Editing an antibody against a DUF6894 protein

An arginine sits between an aspartate and a glutamate in a loop of the target, a DUF6894 domain-containing protein from Alphaproteobacteria. That charged loop and a nearby helix formed much of the site for an antibody Fv. The structures and binding effects described here were all computed, and would need experiments to confirm them.

Target sequence: MPHFYFHIFNDQDTIDREGLELPDFAAARKTAVSEARILAGESIRRGHLNLGHRIDIEDDAGKITPVAFRDAFTIEG

Starting antibody: VH: QVQLVQSGAEVVKPGASVKVSCKASGYTYTSALYHWVRQAPGQGLEWIGSIFTLTNYPNYAQKFQGRATLTVDTSISTAYMELSRLRSDDTAVYYCTRRDRLARDGIDVWGKGTTVTVSS VL: DIVMTQTPLSLSVTPGQPASISCKSSQSLLGPFGSNYLSWYLQKPGQSPQSLIYKASDRASGVPDRFSGSGSGTDFTLKISRVEAEDVGVYYCGQHKYQPYTFGSGTKVEIK

Computed backbone of the complex, before any changes:
Amino acid sequence: MPHFYFHIFNDQDTIDREGLELPDFAAARKTAVSEARILAGESIRRGHLNLGHRIDIEDDAGKITPVAFRDAFTIEG
Amino acid sequence: QVQLVQSGAEVVKPGASVKVSCKASGYTYTSALYHWVRQAPGQGLEWIGSIFTLTNYPNYAQKFQGRATLTVDTSISTAYMELSRLRSDDTAVYYCTRRDRLARDGIDVWGKGTTVTVSS
Amino acid sequence: DIVMTQTPLSLSVTPGQPASISCKSSQSLLGPFGSNYLSWYLQKPGQSPQSLIYKASDRASGVPDRFSGSGSGTDFTLKISRVEAEDVGVYYCGQHKYQPYTFGSGTKVEIK
């Protein structure tokens, strides 16, 4: 099963040490979106949100695909 | 602080199944990997498998494939390990561990273990 | 499966003296950003294992600075600069780079 790493770039960089075995990149992107929403929610509870923060997905070939927090949810108002 | 509370000791007969629970509390993030590790009397540590909370997708060591079933109920923050067709050499302490996916340190937190004794 | 070889299997130490435990893996545990997928655990008598070191060299929260980990790739070392009575137990290294995750056979540390 493909292995993906999920590196977090927010107030400090957090390099994924273990990664996850997931069936495909669509599952990896869904995971990154879900984890970005969790982190964004925690940031909002502390009174701020930086939409430029991101999770970078690294696949087995070393390809990096960024998922910015702004791309994990919609903002209306 | 993260804590893992495991279900109590079990004495079971060969051929039966056992289901061990592992309830988590005090964590910051719901995204986590649970691992199950066992330790037979006087022996070292043996990895059984893992399960990811966001997908509820398990992975198993080949030795346990087909006998172990890992699940997570996120509504009550509880991971489960079921082991079927028990044999005397399955007698061990069964530990759950939890690794927070979003924590900087990636530290394993260990439960206290659940003693499973398989005897006729 | 990655084989983890720990040496020595047991170690008897005079209080206040250093101790050193070796862990060798059959394959490199080095990750894509320079971190090693190698952890150290202590199982005190009658207790569950507890994390000491992760990423080969980073101490878990609350672990005294007399514990240090080093090494990279296939060769890793845990050092205790001054062994105390509370350090008695079985030390395990474990790898989490490749499934199935595997552990060394353990090193029993005792006080003379």
């Amino acid at each position: 099963m493909p292995h993906f790493y999920f590196h977090i770039f927010n107030d400090q960089d957090t390099i994924d040490r273990e990664g996850l075995e997931l069936p495909d990149f669509a599952a990896a992107r869904k995971t990154a979106v879900s984890e970005a929403r969790i982190l964004a929610g925690e940031s909002i509870r502390r009174g701020h949100l930086n939409l430029g923060h991101r999770i970078d997905i690294e696949d087995d070939a070393g390809k990096i695909t960024p998922v910015a927090f702004r791309d994990a949810f919609t903002i209306e108002g | 602080q993260v804590q893992l509370v495991q279900s109590g000791a079990e004495v079971v007969k060969p051929g039966a199944s056992v289901k061990v629970s592992c309830k988590a509390s005090g964590y910051t993030y719901t995204s986590a990997l649970y691992h199950w590790v066992r330790q037979a009397p006087g022996q070292g540590l043996e990895w059984i498998g893992s399960i990811f909370t966001l997908t509820n997708y398990p992975n198993y060591a080949q030795k346990f494939q087909g006998r172990a079933t890992l699940t997570v109920d996120t509504s009550i923050s509880t991971a489960y390990m079921e082991l079927s067709r028990l044999r005397s050499d399955d007698t061990a302490v069964y530990y759950c561990t939890r690794r927070d996916r979003l924590a900087r340190d990636g530290i394993d937190v260990w439960g206290k273990g659940t003693t499973v004794t398989v005897s006729s | 499966d990655i084989v983890m070889t720990q040496t020595p299997l047991s170690l008897s130490v005079t209080p206040g003296q250093p101790a050193s435990i070796s862990c060798k893996s059959s394959q490199s545990l080095l990750g894509p950003f320079g971190s090693n997928y190698l952890s150290w655990y202590l199982q005190k008598p009658g207790q569950s294992p507890q994390s000491l070191i992760y990423k080969a060299s980073d101490r878990a929260s609350g672990v005294p600075d007399r514990f240090s980990g080093s090494g990279s790739g296939t060769d890793f070392t845990l050092k205790i600069s001054r062994v105390e009575a509370e350090d008695v137990g079985v030390y395990y290294c474990g790898q989490h780079k490749y499934q199935p995750y595997t552990f060394g056979s353990g090193t029993k540390v005792e006080i003379k």

Antibody residues are marked heavy or light and numbered sequentially along each chain. Each round edited the template, meaning the best design so far.

Round 1 paired heavy F52W in CDR-H2 with heavy A103K in CDR-H3. The phenylalanine had rested against target L20 and T31, while the alanine grazed T14. Far weaker binding was computed for the pair. No reliable bound structure emerged, so the cost could have come from the larger ring, the new charge or both.

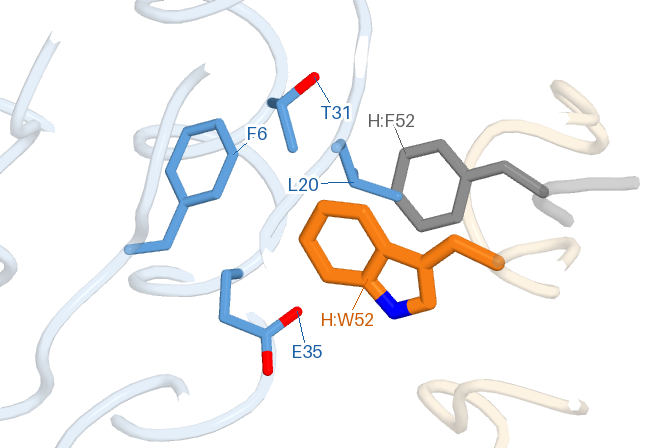
Heavy F52W, with the old side chain in gray, the new one in orange, and target F6, L20, T31 and E35 in blue. Each close-up shows one of several predicted models, with close polar atoms joined by dashes; the discussion ignores those that don't recur across predictions.

Round 2 made light Y37S in CDR-L1, where the tyrosine had touched target Y5, R17 and E18 and hydrogen-bonded to the D16 backbone. For binding, the edit was predicted to be beneficial, and it entered the template. The serine bonded to the backbone of target R17, the loop's arginine. A small hydroxyl side chain may have let the loop settle more comfortably.

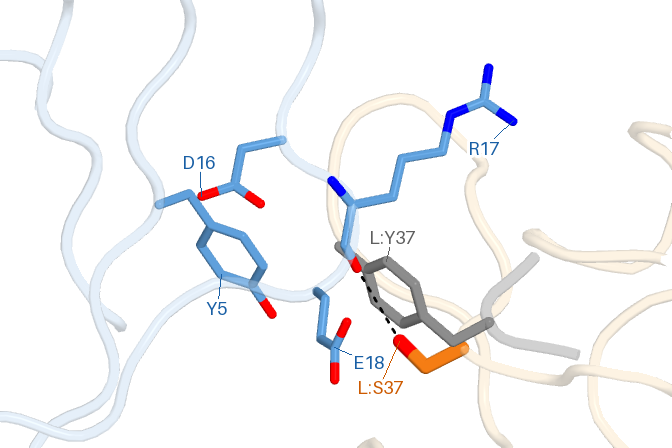
Light Y37S beside target Y5, D16, R17 and E18.

Round 3 tried heavy L33F in CDR-H1, replacing a leucine that lay against target L20. The variant was modelled as a far weaker binder than the template. It could not be placed with confidence, perhaps because a rigid ring did not fit where two leucines had met.

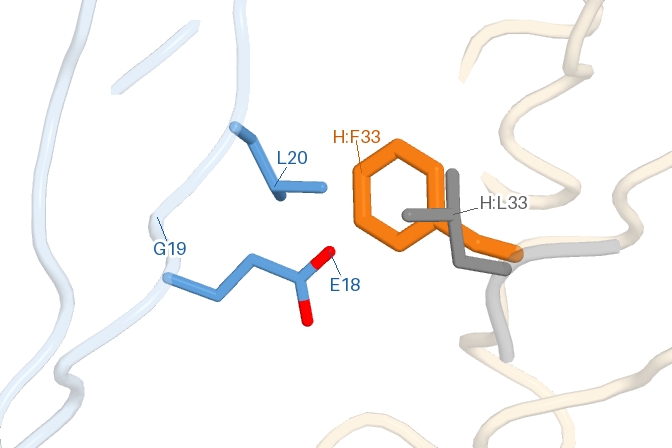
Heavy L33F, overlaid on the template's pose, near target E18, G19 and L20.

Round 4 brought heavy L54R to CDR-H2, whose leucine had touched I38 on the target helix. The edit was predicted to be highly unfavorable for binding. It yielded no dependable pose, but a charged group would plausibly make a poor partner for isoleucine.

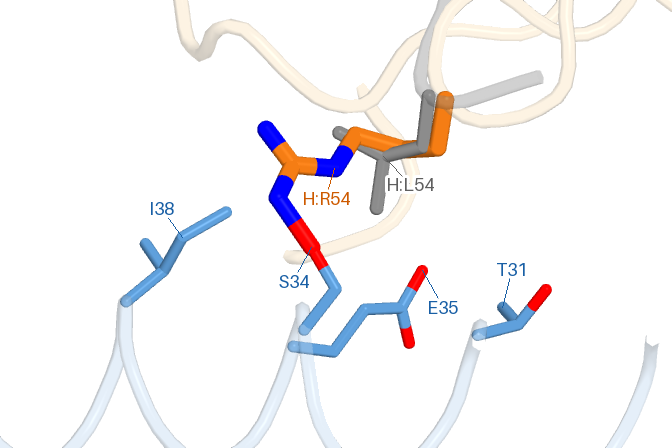
Heavy L54R beside target T31, S34, E35 and I38.

Round 5 tested heavy L102R in CDR-H3, where the leucine had nestled among target E35, I38 and L39. Introduced into the antibody, it severely compromised the predicted affinity. The binding geometry was uncertain. Despite the nearby glutamate, this patch probably needed a nonpolar side chain more than an opposite charge.

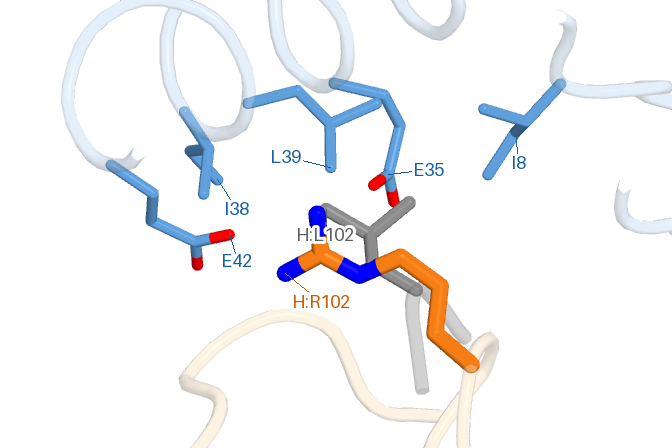
Heavy L102R with target I8, E35, I38, L39 and E42.

Round 6 combined heavy T55Q in CDR-H2 with heavy G106S in CDR-H3. The threonine had only brushed target T31, and the glycine had no lasting contact. Tighter binding was computed, and both edits were kept. The glutamine hydrogen-bonded to target T31 and the A27 backbone, while the serine's backbone bonded to R17. Heavy Y57 also met target P23, and heavy R99 met target R17. Glutamine's longer reach may have helped, though neither edit was tested alone.

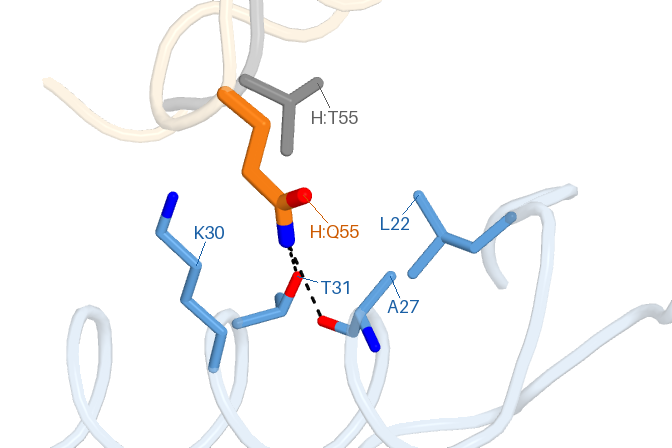
Heavy T55Q near target L22, A27, K30 and T31.

Round 7 joined heavy L54W with heavy R101V. The leucine had contacted target I38, and the CDR-H3 arginine had formed salt bridges with D16 and E35 while leaning on L20. For predicted binding, the pair was strongly detrimental. No trustworthy pose remained. Removing a positive charge from between two acids was a likely cost, although the bulky tryptophan could also have interfered.

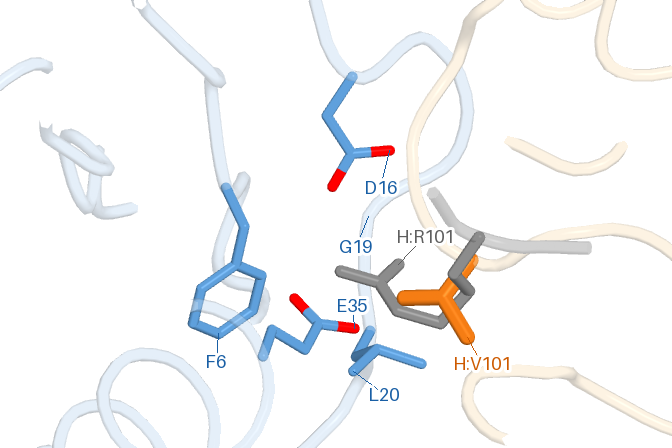
Heavy R101V, overlaid on the template's pose, with target D16, L20 and E35.

Round 8 made heavy A103P, at a CDR-H3 position with no persistent target contact. The variant was predicted to be a stronger binder than the template and replaced it. Proline made no steady contact either, but heavy R101 and R104 gained hydrogen bonds to the backbones of target G19 and F6, respectively. Heavy L54 reached target E35, while heavy H35 lost its bond to target E18. Proline restricts the backbone and may have held the loop in a useful shape.

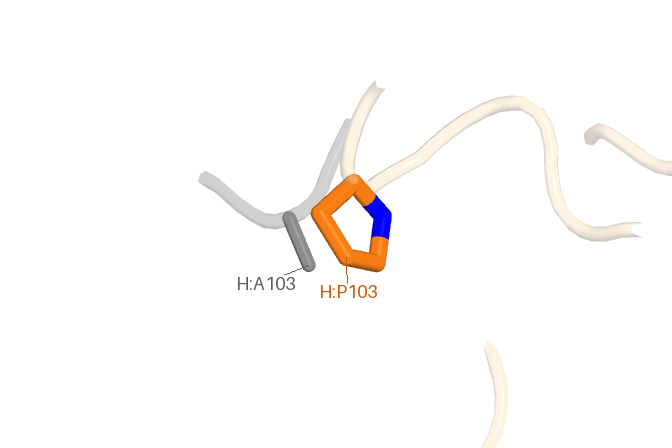
Heavy A103P, with no target residue close enough to draw.

Round 9 coupled heavy F52Q with light F33L. The heavy phenylalanine had touched target L20 and T31. The light one, in CDR-L1, had spread across target Y5, H7, I15, R17 and E58, with a backbone hydrogen bond to R17. The combination was computed to be very unfavorable for binding. The glutamine bonded to target T31 but left L20, and the leucine retained only I15. Lost aromatic packing was the likely cause, at either position or both.

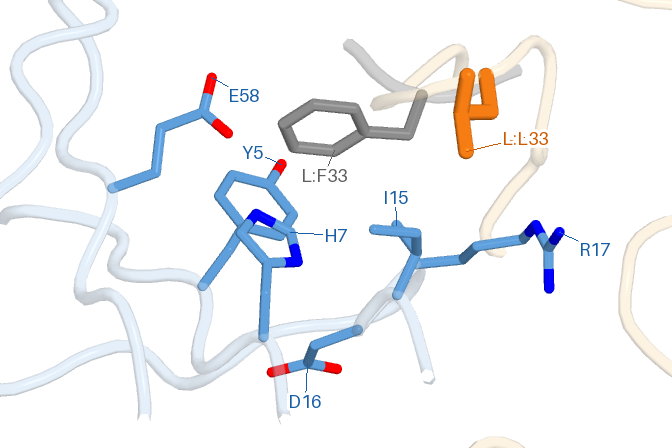
Light F33L among target Y5, H7, I15, R17 and E58.

Round 10 tried heavy R104M in CDR-H3 with light Q99L in CDR-L3. The arginine had lain along target F6, I8, T14 and D16, bonded to the F6 backbone and formed a salt bridge with E35. The glutamine's backbone had bonded to target E21. Set against the template, the variant's predicted binding was far inferior. Methionine kept most of the packing and leucine still touched target E21, but their predecessors' polar bonds were gone, suggesting that packing alone was insufficient.

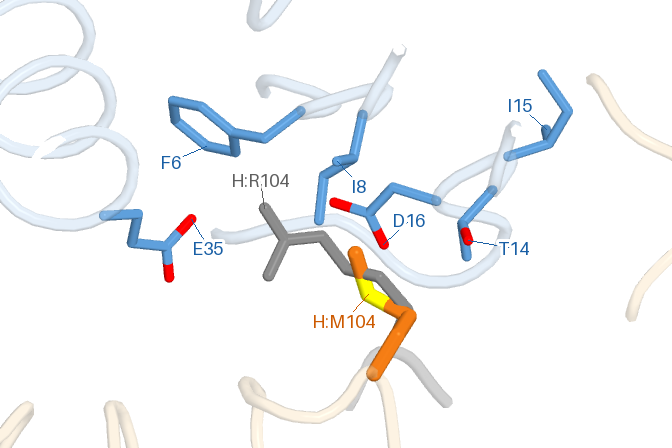
Heavy R104M with target F6, I8, T14, D16 and E35.

Round 11 changed only that arginine, the partner of target F6 and E35, through heavy R104K. With lysine introduced, the computed affinity was roughly conserved, and the template stayed as it was. Lysine preserved the packing and salt bridge without the bond to the target F6 backbone, so that bond appeared dispensable.

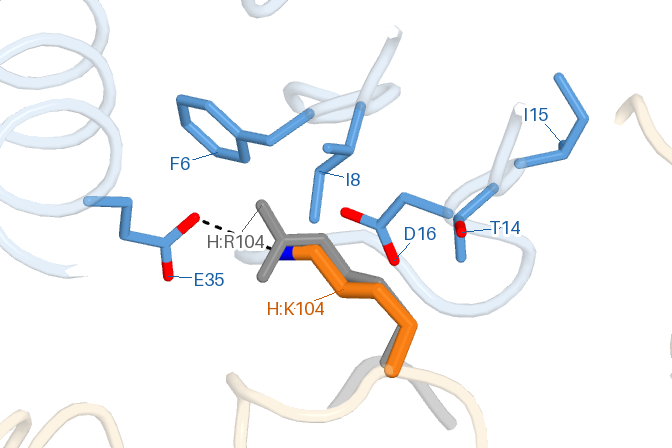
Heavy R104K with target F6, I8, T14, D16 and E35.

Round 12 made heavy D105F in CDR-H3. The aspartate had sat near the like charges of target D16 and E18, touching R17 and hydrogen-bonding to the R17 and E18 backbones. Weaker binding was computed for this edit. Phenylalanine kept only the packing against target R17, so the hydrogen bonds seemed worth more than any relief from repulsion.

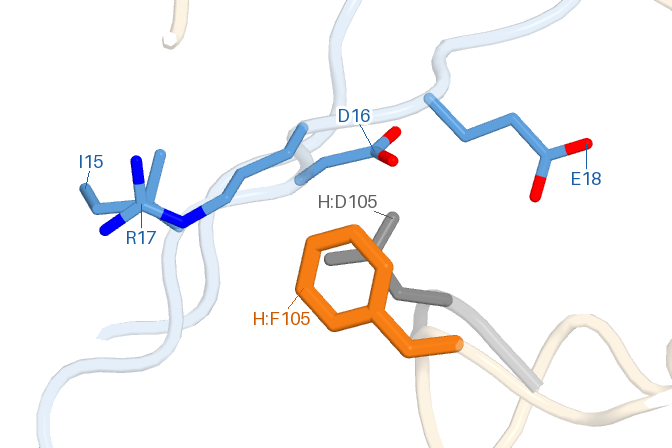
Heavy D105F beside target I15, D16, R17 and E18.

Round 13 tested heavy Y29T in CDR-H1, where the tyrosine had leaned on target I38 and E42. For binding, the edit was predicted to be about neutral, and it was not adopted. Threonine had no consistent contact, and heavy R101 lost its bond to target G19. Apparently neither the ring nor that bond contributed much.

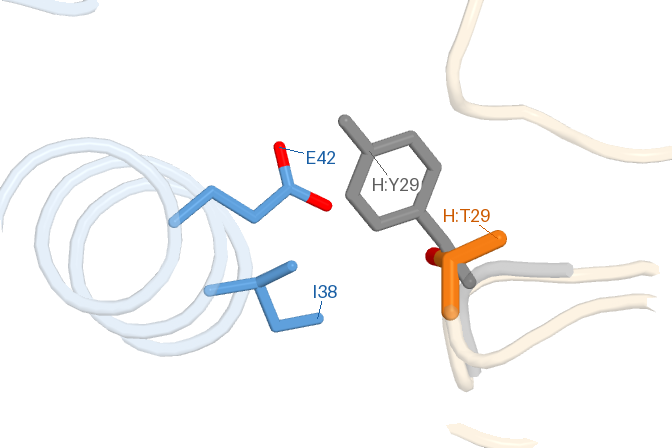
Heavy Y29T near target I38 and E42.

Round 14 used heavy R104N to shorten the side chain that had lain along target I8 and paired with E35. The variant was modelled as a much weaker binder than the template. Asparagine merely skimmed target I15, D16 and R17, and although heavy R101 took up a salt bridge with target E35, that did not compensate. Together with lysine and methionine, this suggested a need for both length and positive charge.

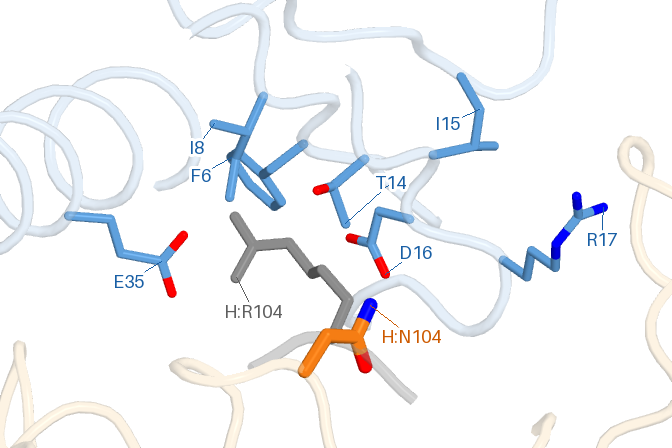
Heavy R104N with target F6, I8, I15, D16, R17 and E35.

Round 15 made heavy R101L. In this template the arginine had a salt bridge with target D16, a bond to the G19 backbone and contact with L20. The edit was predicted to be sharply unfavorable for binding. As with the valine-containing variant, no convincing pose was found, suggesting that hydrocarbon alone could not serve beside this acidic loop.

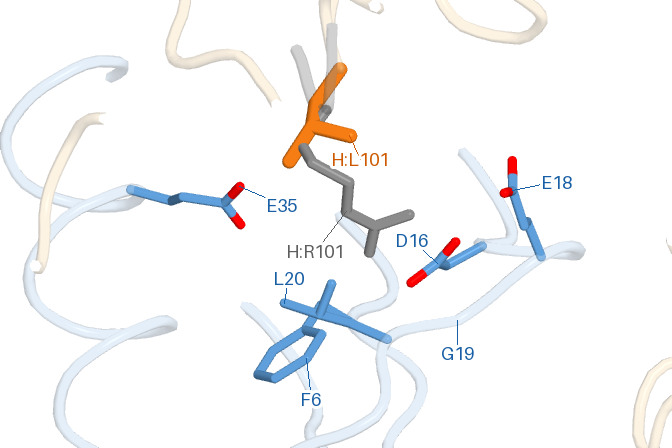
Heavy R101L, overlaid on the template's pose, with target D16, G19, L20 and E35.

Round 16 paired heavy Y57L in CDR-H2 with light S35Y in CDR-L1. The old residues had touched target P23 and R17, respectively. Compared with the template, the variant's predicted binding was superior, and both edits were kept. Leucine maintained the contact with target P23, while the new tyrosine lay across R17 and E18 and hydrogen-bonded to E18. Light Q99 gained packing against target E21, and heavy D105 no longer sat close to the loop's acids. The tyrosine's reach was a plausible explanation, but the edits were not separated.

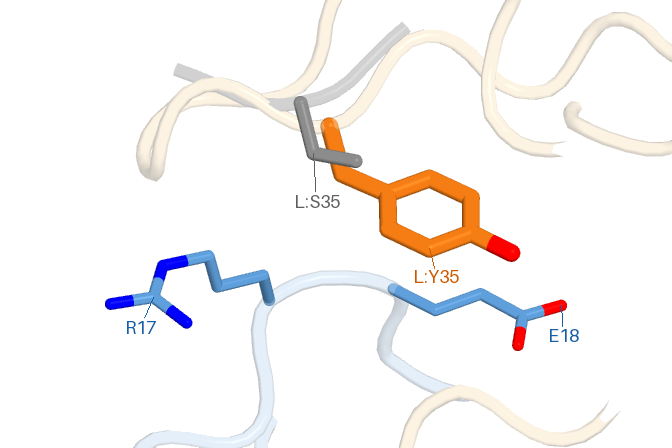
Light S35Y beside target R17 and E18.

That variant was the best design overall, predicted to bind far better than the start and with a confidently modelled interface. It carried heavy T55Q, Y57L, A103P and G106S, plus light S35Y and Y37S.

Final antibody: VH: QVQLVQSGAEVVKPGASVKVSCKASGYTYTSALYHWVRQAPGQGLEWIGSIFTLQNLPNYAQKFQGRATLTVDTSISTAYMELSRLRSDDTAVYYCTRRDRLPRDSIDVWGKGTTVTVSS VL: DIVMTQTPLSLSVTPGQPASISCKSSQSLLGPFGYNSLSWYLQKPGQSPQSLIYKASDRASGVPDRFSGSGSGTDFTLKISRVEAEDVGVYYCGQHKYQPYTFGSGTKVEIK

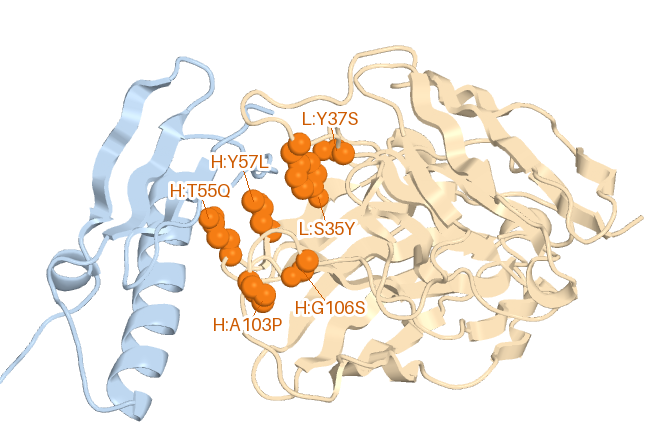
The final complex, with the target in pale blue, the antibody in pale orange and the changed side chains as orange spheres.

Against this target, the predictions favored long, positive side chains in CDR-H3: arginine at heavy 101 for target D16, and arginine or lysine at heavy 104 for target E35. Around them they favored nonpolar packing, with heavy L33 and F52 on target L20, heavy L54 and L102 on the helix, and light F33 over target Y5, H7 and I15, although the evidence for both phenylalanines came from paired edits. Proline at heavy 103 and a small serine at light 37 each helped alone, while the hydrogen-bonding heavy Q55 and light Y35 belonged to favorable pairs.

The changes the predictions warned against were arginine in place of the helix-facing leucines, a ring at heavy 33, loss of the charge at heavy 101 or 104, and trading the polar heavy D105 for a hydrophobic ring.